Client: The target is shikimate kinase from Sphingobacteriales bacterium UPWRP_1.

Target sequence: MNQLTNLHPKRIFLIGFMGTGKSTIGRLLAGLLGCKFIDLDTLVEQIAGLSISQIFEQKGEPWFRNTEAECLRQTIQYAEVIVATGGGTPCHNENMRWMNEHGITIFLQTSPRVLAKRLRKAMLHRPLIAGFENKQKLLTYVENKLVERHYYYDQCQITVYCNKREVFSVANELKQLLEKW

Starting minibinder: SPSKKEKEKGYEKGFLEFKEQYKNAKSEEEKKEVTKKAREYLEKAEKKGVMSPLKVTALLPSMILGI

Predicted starting complex, target first:
Amino acid sequence: MNQLTNLHPKRIFLIGFMGTGKSTIGRLLAGLLGCKFIDLDTLVEQIAGLSISQIFEQKGEPWFRNTEAECLRQTIQYAEVIVATGGGTPCHNENMRWMNEHGITIFLQTSPRVLAKRLRKAMLHRPLIAGFENKQKLLTYVENKLVERHYYYDQCQITVYCNKREVFSVANELKQLLEKW
Amino acid sequence: SPSKKEKEKGYEKGFLEFKEQYKNAKSEEEKKEVTKKAREYLEKAEKKGVMSPLKVTALLPSMILGI
């Protein structure tokens, strides 16, 4: 029986919808565990020299998904790493299966209402998708996307409920769960 | 004249210089500039048919990740 301290590579993949706080929680967790942190969306942006929205507009989704999958696969080179994945990462290129085969997958679950509220605040500071001026439309959009992605998110090995919790509290819970794993 | 395979290896060797520059970069602005130049360099090889899109897709992440 393998133990945390005696080991196999420990790659930890954080999965969840955008607005859950994957990057913030992941960075804190990496600090608590003393290991490397990678934000997958940020890495793809660095490669392209463009934001995610600009990549979709200028290079197209197939380019984004191929680059995302390659970046994800290259994380195998790290024995210990926390990877914050994009909200759609699990849904493409057999990425969910690959992550389950090469590390520990953690679903950071936050309610649709909290997610919609956070996304609405982000939209007030940047031009975003038209048609979300109505709070109910944004909530419905989030609910529908979560239903679409549930098949993949449900394949995670661990689920932690985040909702309105402080990010440090979530990171500490993850540390404790991983120490028992 | 060099073969396509020899030209590809030439581009790969040139890319290693960008990896060294990235490793030695002292600021985020310098890292961004090196990345831009490396991207343009590899895109030229791809457009000339010397390097496959798959190879180009793999090389830039390896530089940024330090692999």

Consultant: The structures and binding changes discussed here all come from computational predictions, not measurements.

Client: In the third helix, the binder's P61 rests against target I47, C71 and Q74. Is the P61A version predicted to be a better binder than the starting design?

Consultant: Yes, far better, and it becomes the reference, our best design so far. A61 only grazes I47 and Q74. Binder residues 58 and 62 lose their backbone hydrogen bonds to Q74, and binder I67 trades Q74 for target Y78. Contacts alone don't explain the gain, but alanine is small and, unlike proline, suits a helix, which may let this one sit more comfortably.

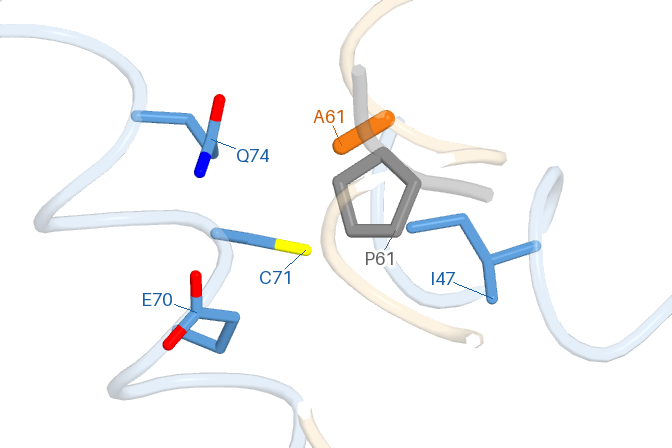
P61A beside target I47, C71 and Q74, with the old side chain gray, the new one orange and target residues blue. Throughout, dashed lines are the polar contacts of just the one model drawn; the text counts only contacts that most of the models share.

Client: Which better describes A61Y, replacing that lightly touching alanine: a stronger predicted binder than the reference, or a weaker one?

Consultant: A much weaker one. No reliable binding pose emerges, so new contacts can't be assigned. There is probably too little room here for an aromatic ring.

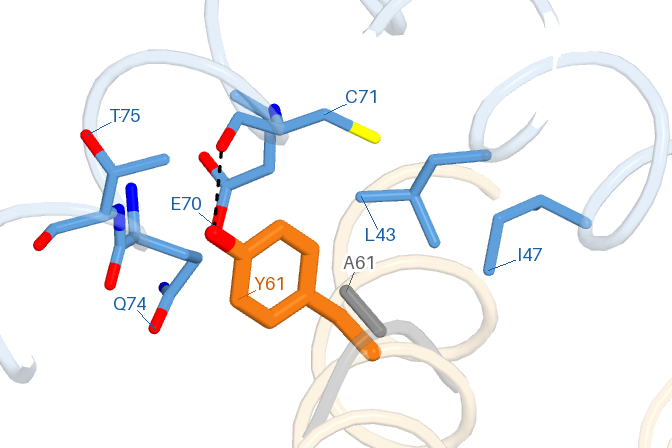
A61Y with target L43, I47, C71 and Q74.

Client: One helical turn earlier, binder T57 lies against target T67 and E70. Is T57V predicted to strengthen or weaken binding?

Consultant: To strengthen it, so V57 joins the reference. It touches the same two residues, and binder L54 now meets target N66. Valine keeps threonine's branched shape but swaps its hydroxyl for a methyl, which likely suits a partly buried spot.

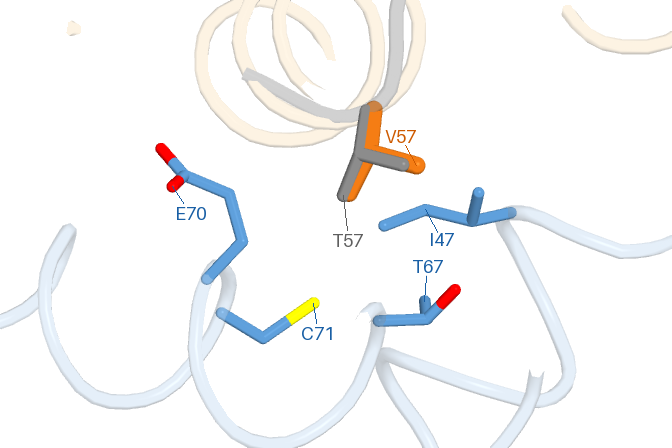
T57V with target T67 and E70.

Client: Next door, binder A58 contacts target E70. Is the A58E version expected to bind better than the reference?

Consultant: No, it's a poorer binder in the model. E58 still touches E70 and gains a backbone hydrogen bond to target Q74. Binder R39 adds one to target Q46's backbone, and L54 shifts from N66 to E70. But E58 puts a larger, negative side chain beside negative E70, and crowding or repulsion may outweigh those gains.

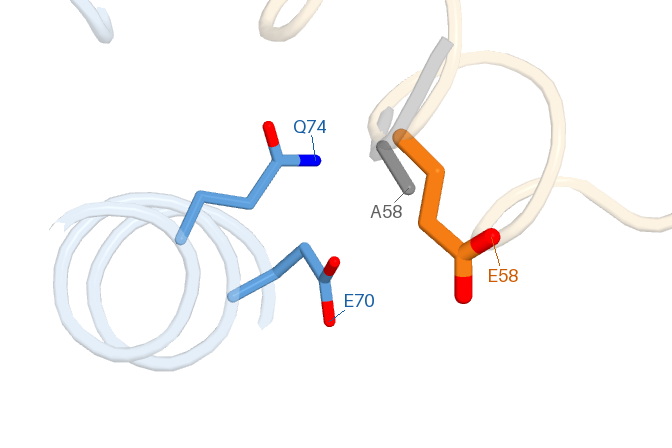
A58E with target E70 and Q74.

Client: The binder's E46, in its second helix, has no steady target contact. Does E46Q make a stronger or a weaker predicted binder?

Consultant: Neither; it comes out about equivalent, and the reference keeps E46. The glutamine makes no steady contact either, so the charge here seems to matter little.

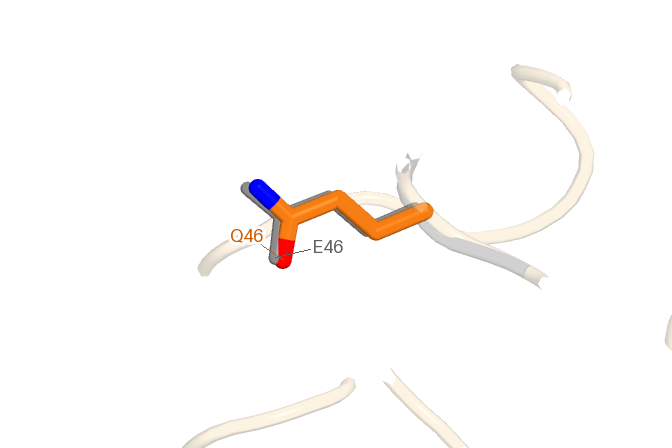
E46Q, with no target residue close enough to draw.

Client: Back at binder A58, against target E70, is A58D predicted to strengthen or weaken binding?

Consultant: To weaken it greatly. D58 touches E70 and hydrogen-bonds to target Q74, including through its backbone. R39 again reaches target Q46, while L54 loses N66. Like charges are close once more, and aspartate is also a poor helix former, which could explain why it fares worse than glutamate.

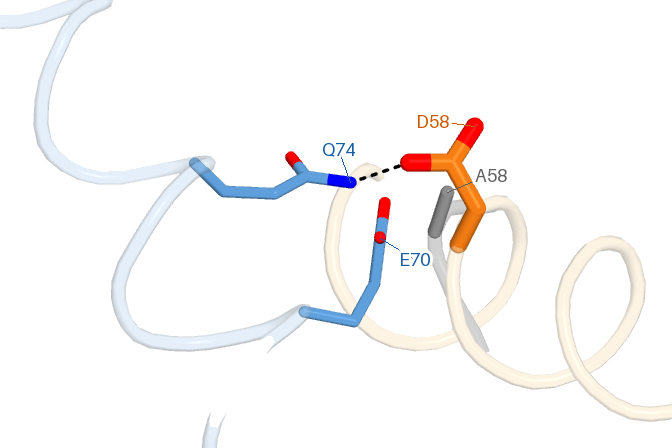
A58D with target E70 and Q74.

Client: Binder V57 sits on target T67 and E70. Is the V57L version a better binder in the predictions?

Consultant: No, a far poorer one. L57 keeps only T67, and the binder also loses the L54 contact with N66 and the A58 contact with E70. Leucine is nonpolar too, but longer, so it probably props this end of the helix away from the target.

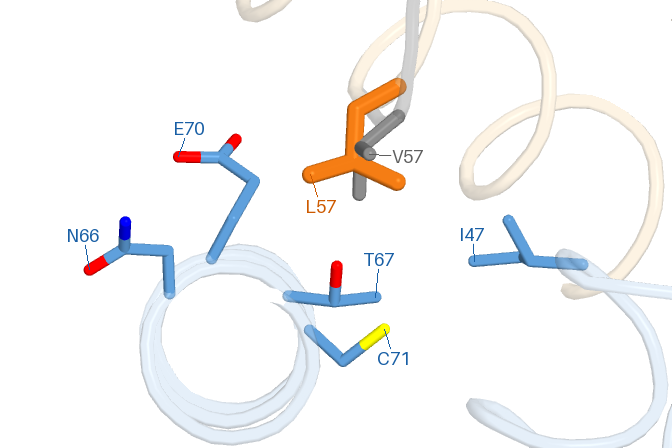
V57L with target N66, T67 and E70.

Client: This candidate pairs F15H with S62Q. Binder F15, in the first helix, has no steady target contact, and S62, in the third, just brushes target Q74. Is it a stronger or weaker predicted binder?

Consultant: A stronger one, and both mutations enter the reference. H15 makes no steady contact, while Q62 lies against Q74 and hydrogen-bonds to it. Glutamine's longer reach is a plausible explanation, but the mutations arrive together, so neither can take the credit alone.

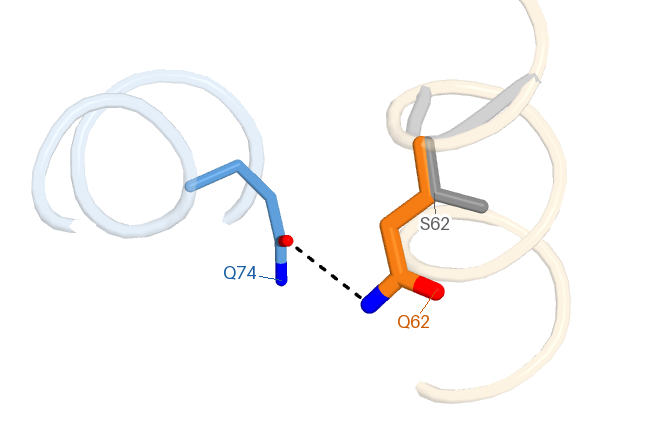
S62Q with target Q74.

Client: Near the end of the third helix, binder I64 nestles against target L43, Q46 and I47. Is I64M predicted to strengthen or weaken binding?

Consultant: To weaken it sharply. M64 touches the same three residues, so the contacts don't account for the drop. Perhaps rigid, branched isoleucine fits this largely hydrophobic patch more snugly than flexible methionine.

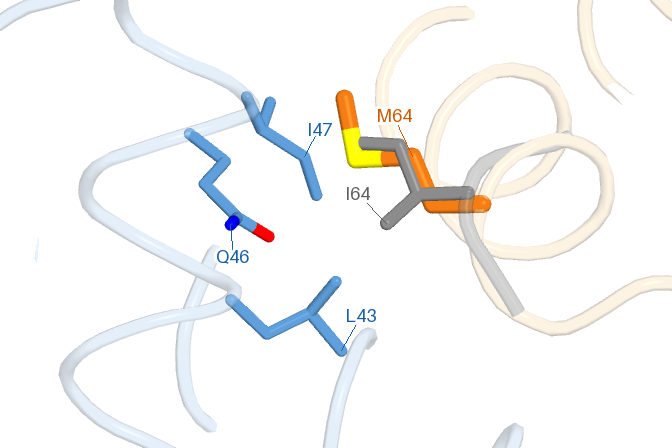
I64M with target L43, Q46 and I47.

Client: Now take Y22S with Q62S. Binder Y22, in the first helix, skims target Q46, and Q62 touches and hydrogen-bonds to target Q74. Is this version expected to beat the reference?

Consultant: No, it's predicted to bind less well. S22 has no steady contact and S62 hardly reaches Q74, although R39 gains a hydrogen bond to Q46's backbone and V57 meets target I47. The result fits a useful role for Q62, but removing the ring at 22 could also contribute.

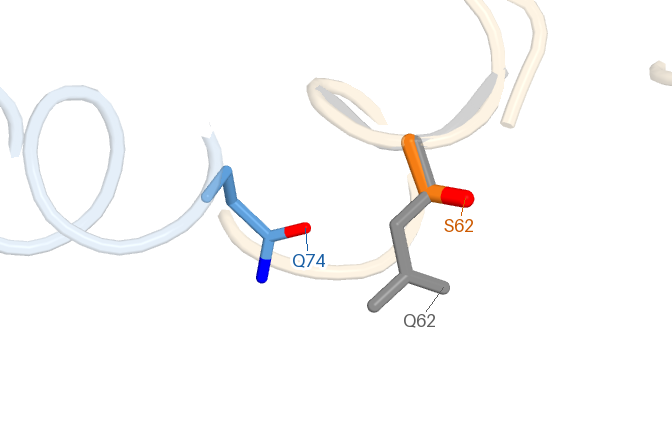
Q62S with target Q74.

Client: Which describes Y22F alone, at that same glancing contact with target Q46: stronger or weaker predicted binding?

Consultant: Neither; the two are on par, and Y22 stays. F22 makes no steady target contact, so the hydroxyl and its light touch seem dispensable. Whether the ring matters remains open.

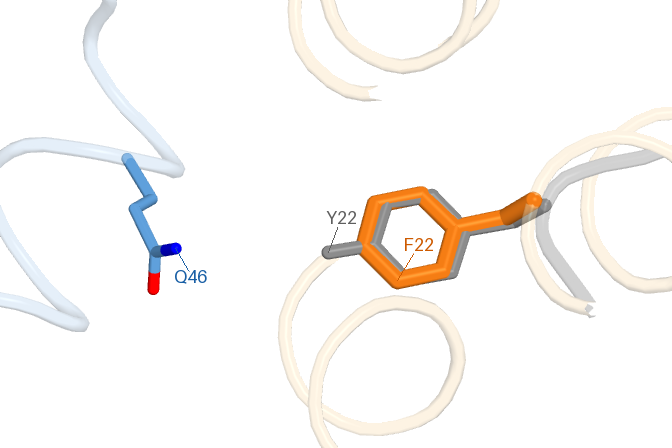
Y22F with target Q46.

Client: Binder L65, in the third helix, lies against target I38, L43 and Y78, and its backbone hydrogen-bonds to Y78. Is L65F predicted to strengthen or weaken binding?

Consultant: To weaken it by a wide margin. F65 keeps those contacts and adds target Q74 and T75, and binder A58 and A61 also settle against Q74. However, Q62 no longer packs against Q74, and I64 loses target I47. The ring may be too bulky for this hydrophobic site, displacing its neighbours even as it touches more.

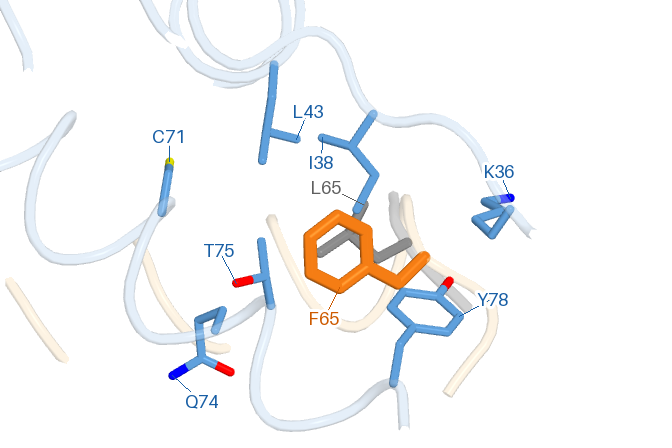
L65F with target I38, L43, Q74, T75 and Y78.

Client: Is the A58Y version, changing the binder alanine that contacts target E70, a better predicted binder than the reference?

Consultant: No, a poorer one. Y58 spans target E70 and Q74, R39 bonds to Q46's backbone and V57 meets I47, but Q62 loses both its hydrogen bond and its packing with Q74. The ring seems to get in Q62's way. Tyrosine is uncharged, so size may count against all three replacements at 58.

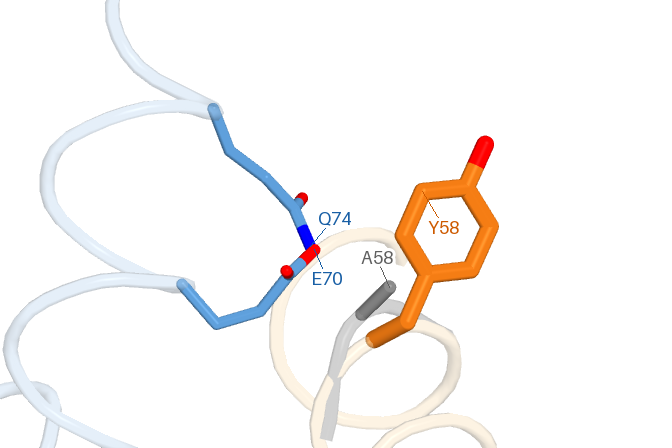
A58Y with target E70 and Q74.

Client: From the second helix, binder R39 hydrogen-bonds to the backbone of target I47. Is the R39S variant modelled as a stronger binder or a weaker one?

Consultant: A much weaker one. S39 has no steady target contact. Serine is presumably too short to reach the backbone as arginine does, leaving the binder without an anchor outside its third helix and tail.

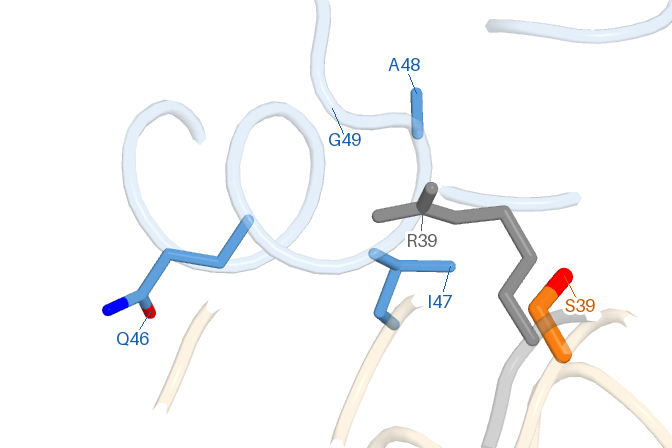
R39S with target Q46, I47 and A48.

Client: Consider Y11F with R39L. Binder Y11, in the first helix, has no steady target contact, while R39 makes that bond to target I47. Is the pair predicted to strengthen or weaken binding?

Consultant: To weaken it greatly. The binder adopts a different pose, with L39 against target M123 and R126 and F11 still making no steady contact. Leucine's side chain cannot donate a hydrogen bond, so a lost anchor would fit the R39S result, though Y11F's share can't be separated.

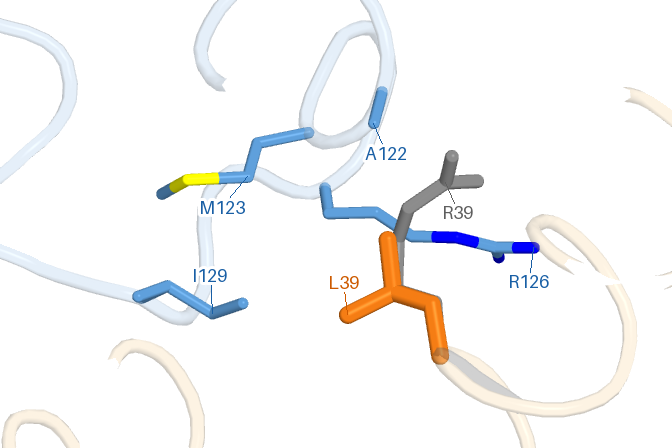
R39L with target M123 and R126, the old binder laid onto the new pose.

Client: Which design is best overall?

Consultant: The one carrying F15H, T57V, A61 in place of proline, and S62Q. It is predicted to bind far better than the start, with a confidently modelled interface.

Final sequence: SPSKKEKEKGYEKGHLEFKEQYKNAKSEEEKKEVTKKAREYLEKAEKKGVMSPLKVVALLAQMILGI

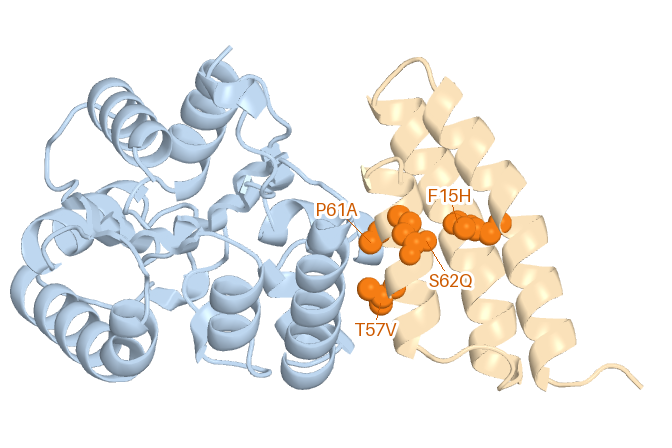
The final complex, with the target pale blue, the binder pale orange and side chains that differ from the start as orange spheres.

Client: What does this target want from a binder?

Consultant: The predictions favor a closely fitting helix with modestly sized side chains. On the binder, that means compact, branched valine at 57 against target T67 and E70, and alanine at 58 and 61. Binder L60 and I64 cover target I47, with I64 also meeting L43 and Q46. L65 fits against target I38, L43 and Y78, while L54 and I67 flank the interface at target N66 and at Q77 and Y78.

For polar contacts, they favor arginine at binder position 39, reaching target I47's backbone, and probably glutamine at 62, reaching target Q74. Binder positions 22 and 46 tolerate the conservative swaps tried.

They argue against acidic residues at 58 beside target E70, proline at 61, aromatic rings at 58, 61 or 65, leucine at 57, methionine at 64 and giving up R39. Extra contacts alone don't ensure better predicted binding here; fit appears to matter more.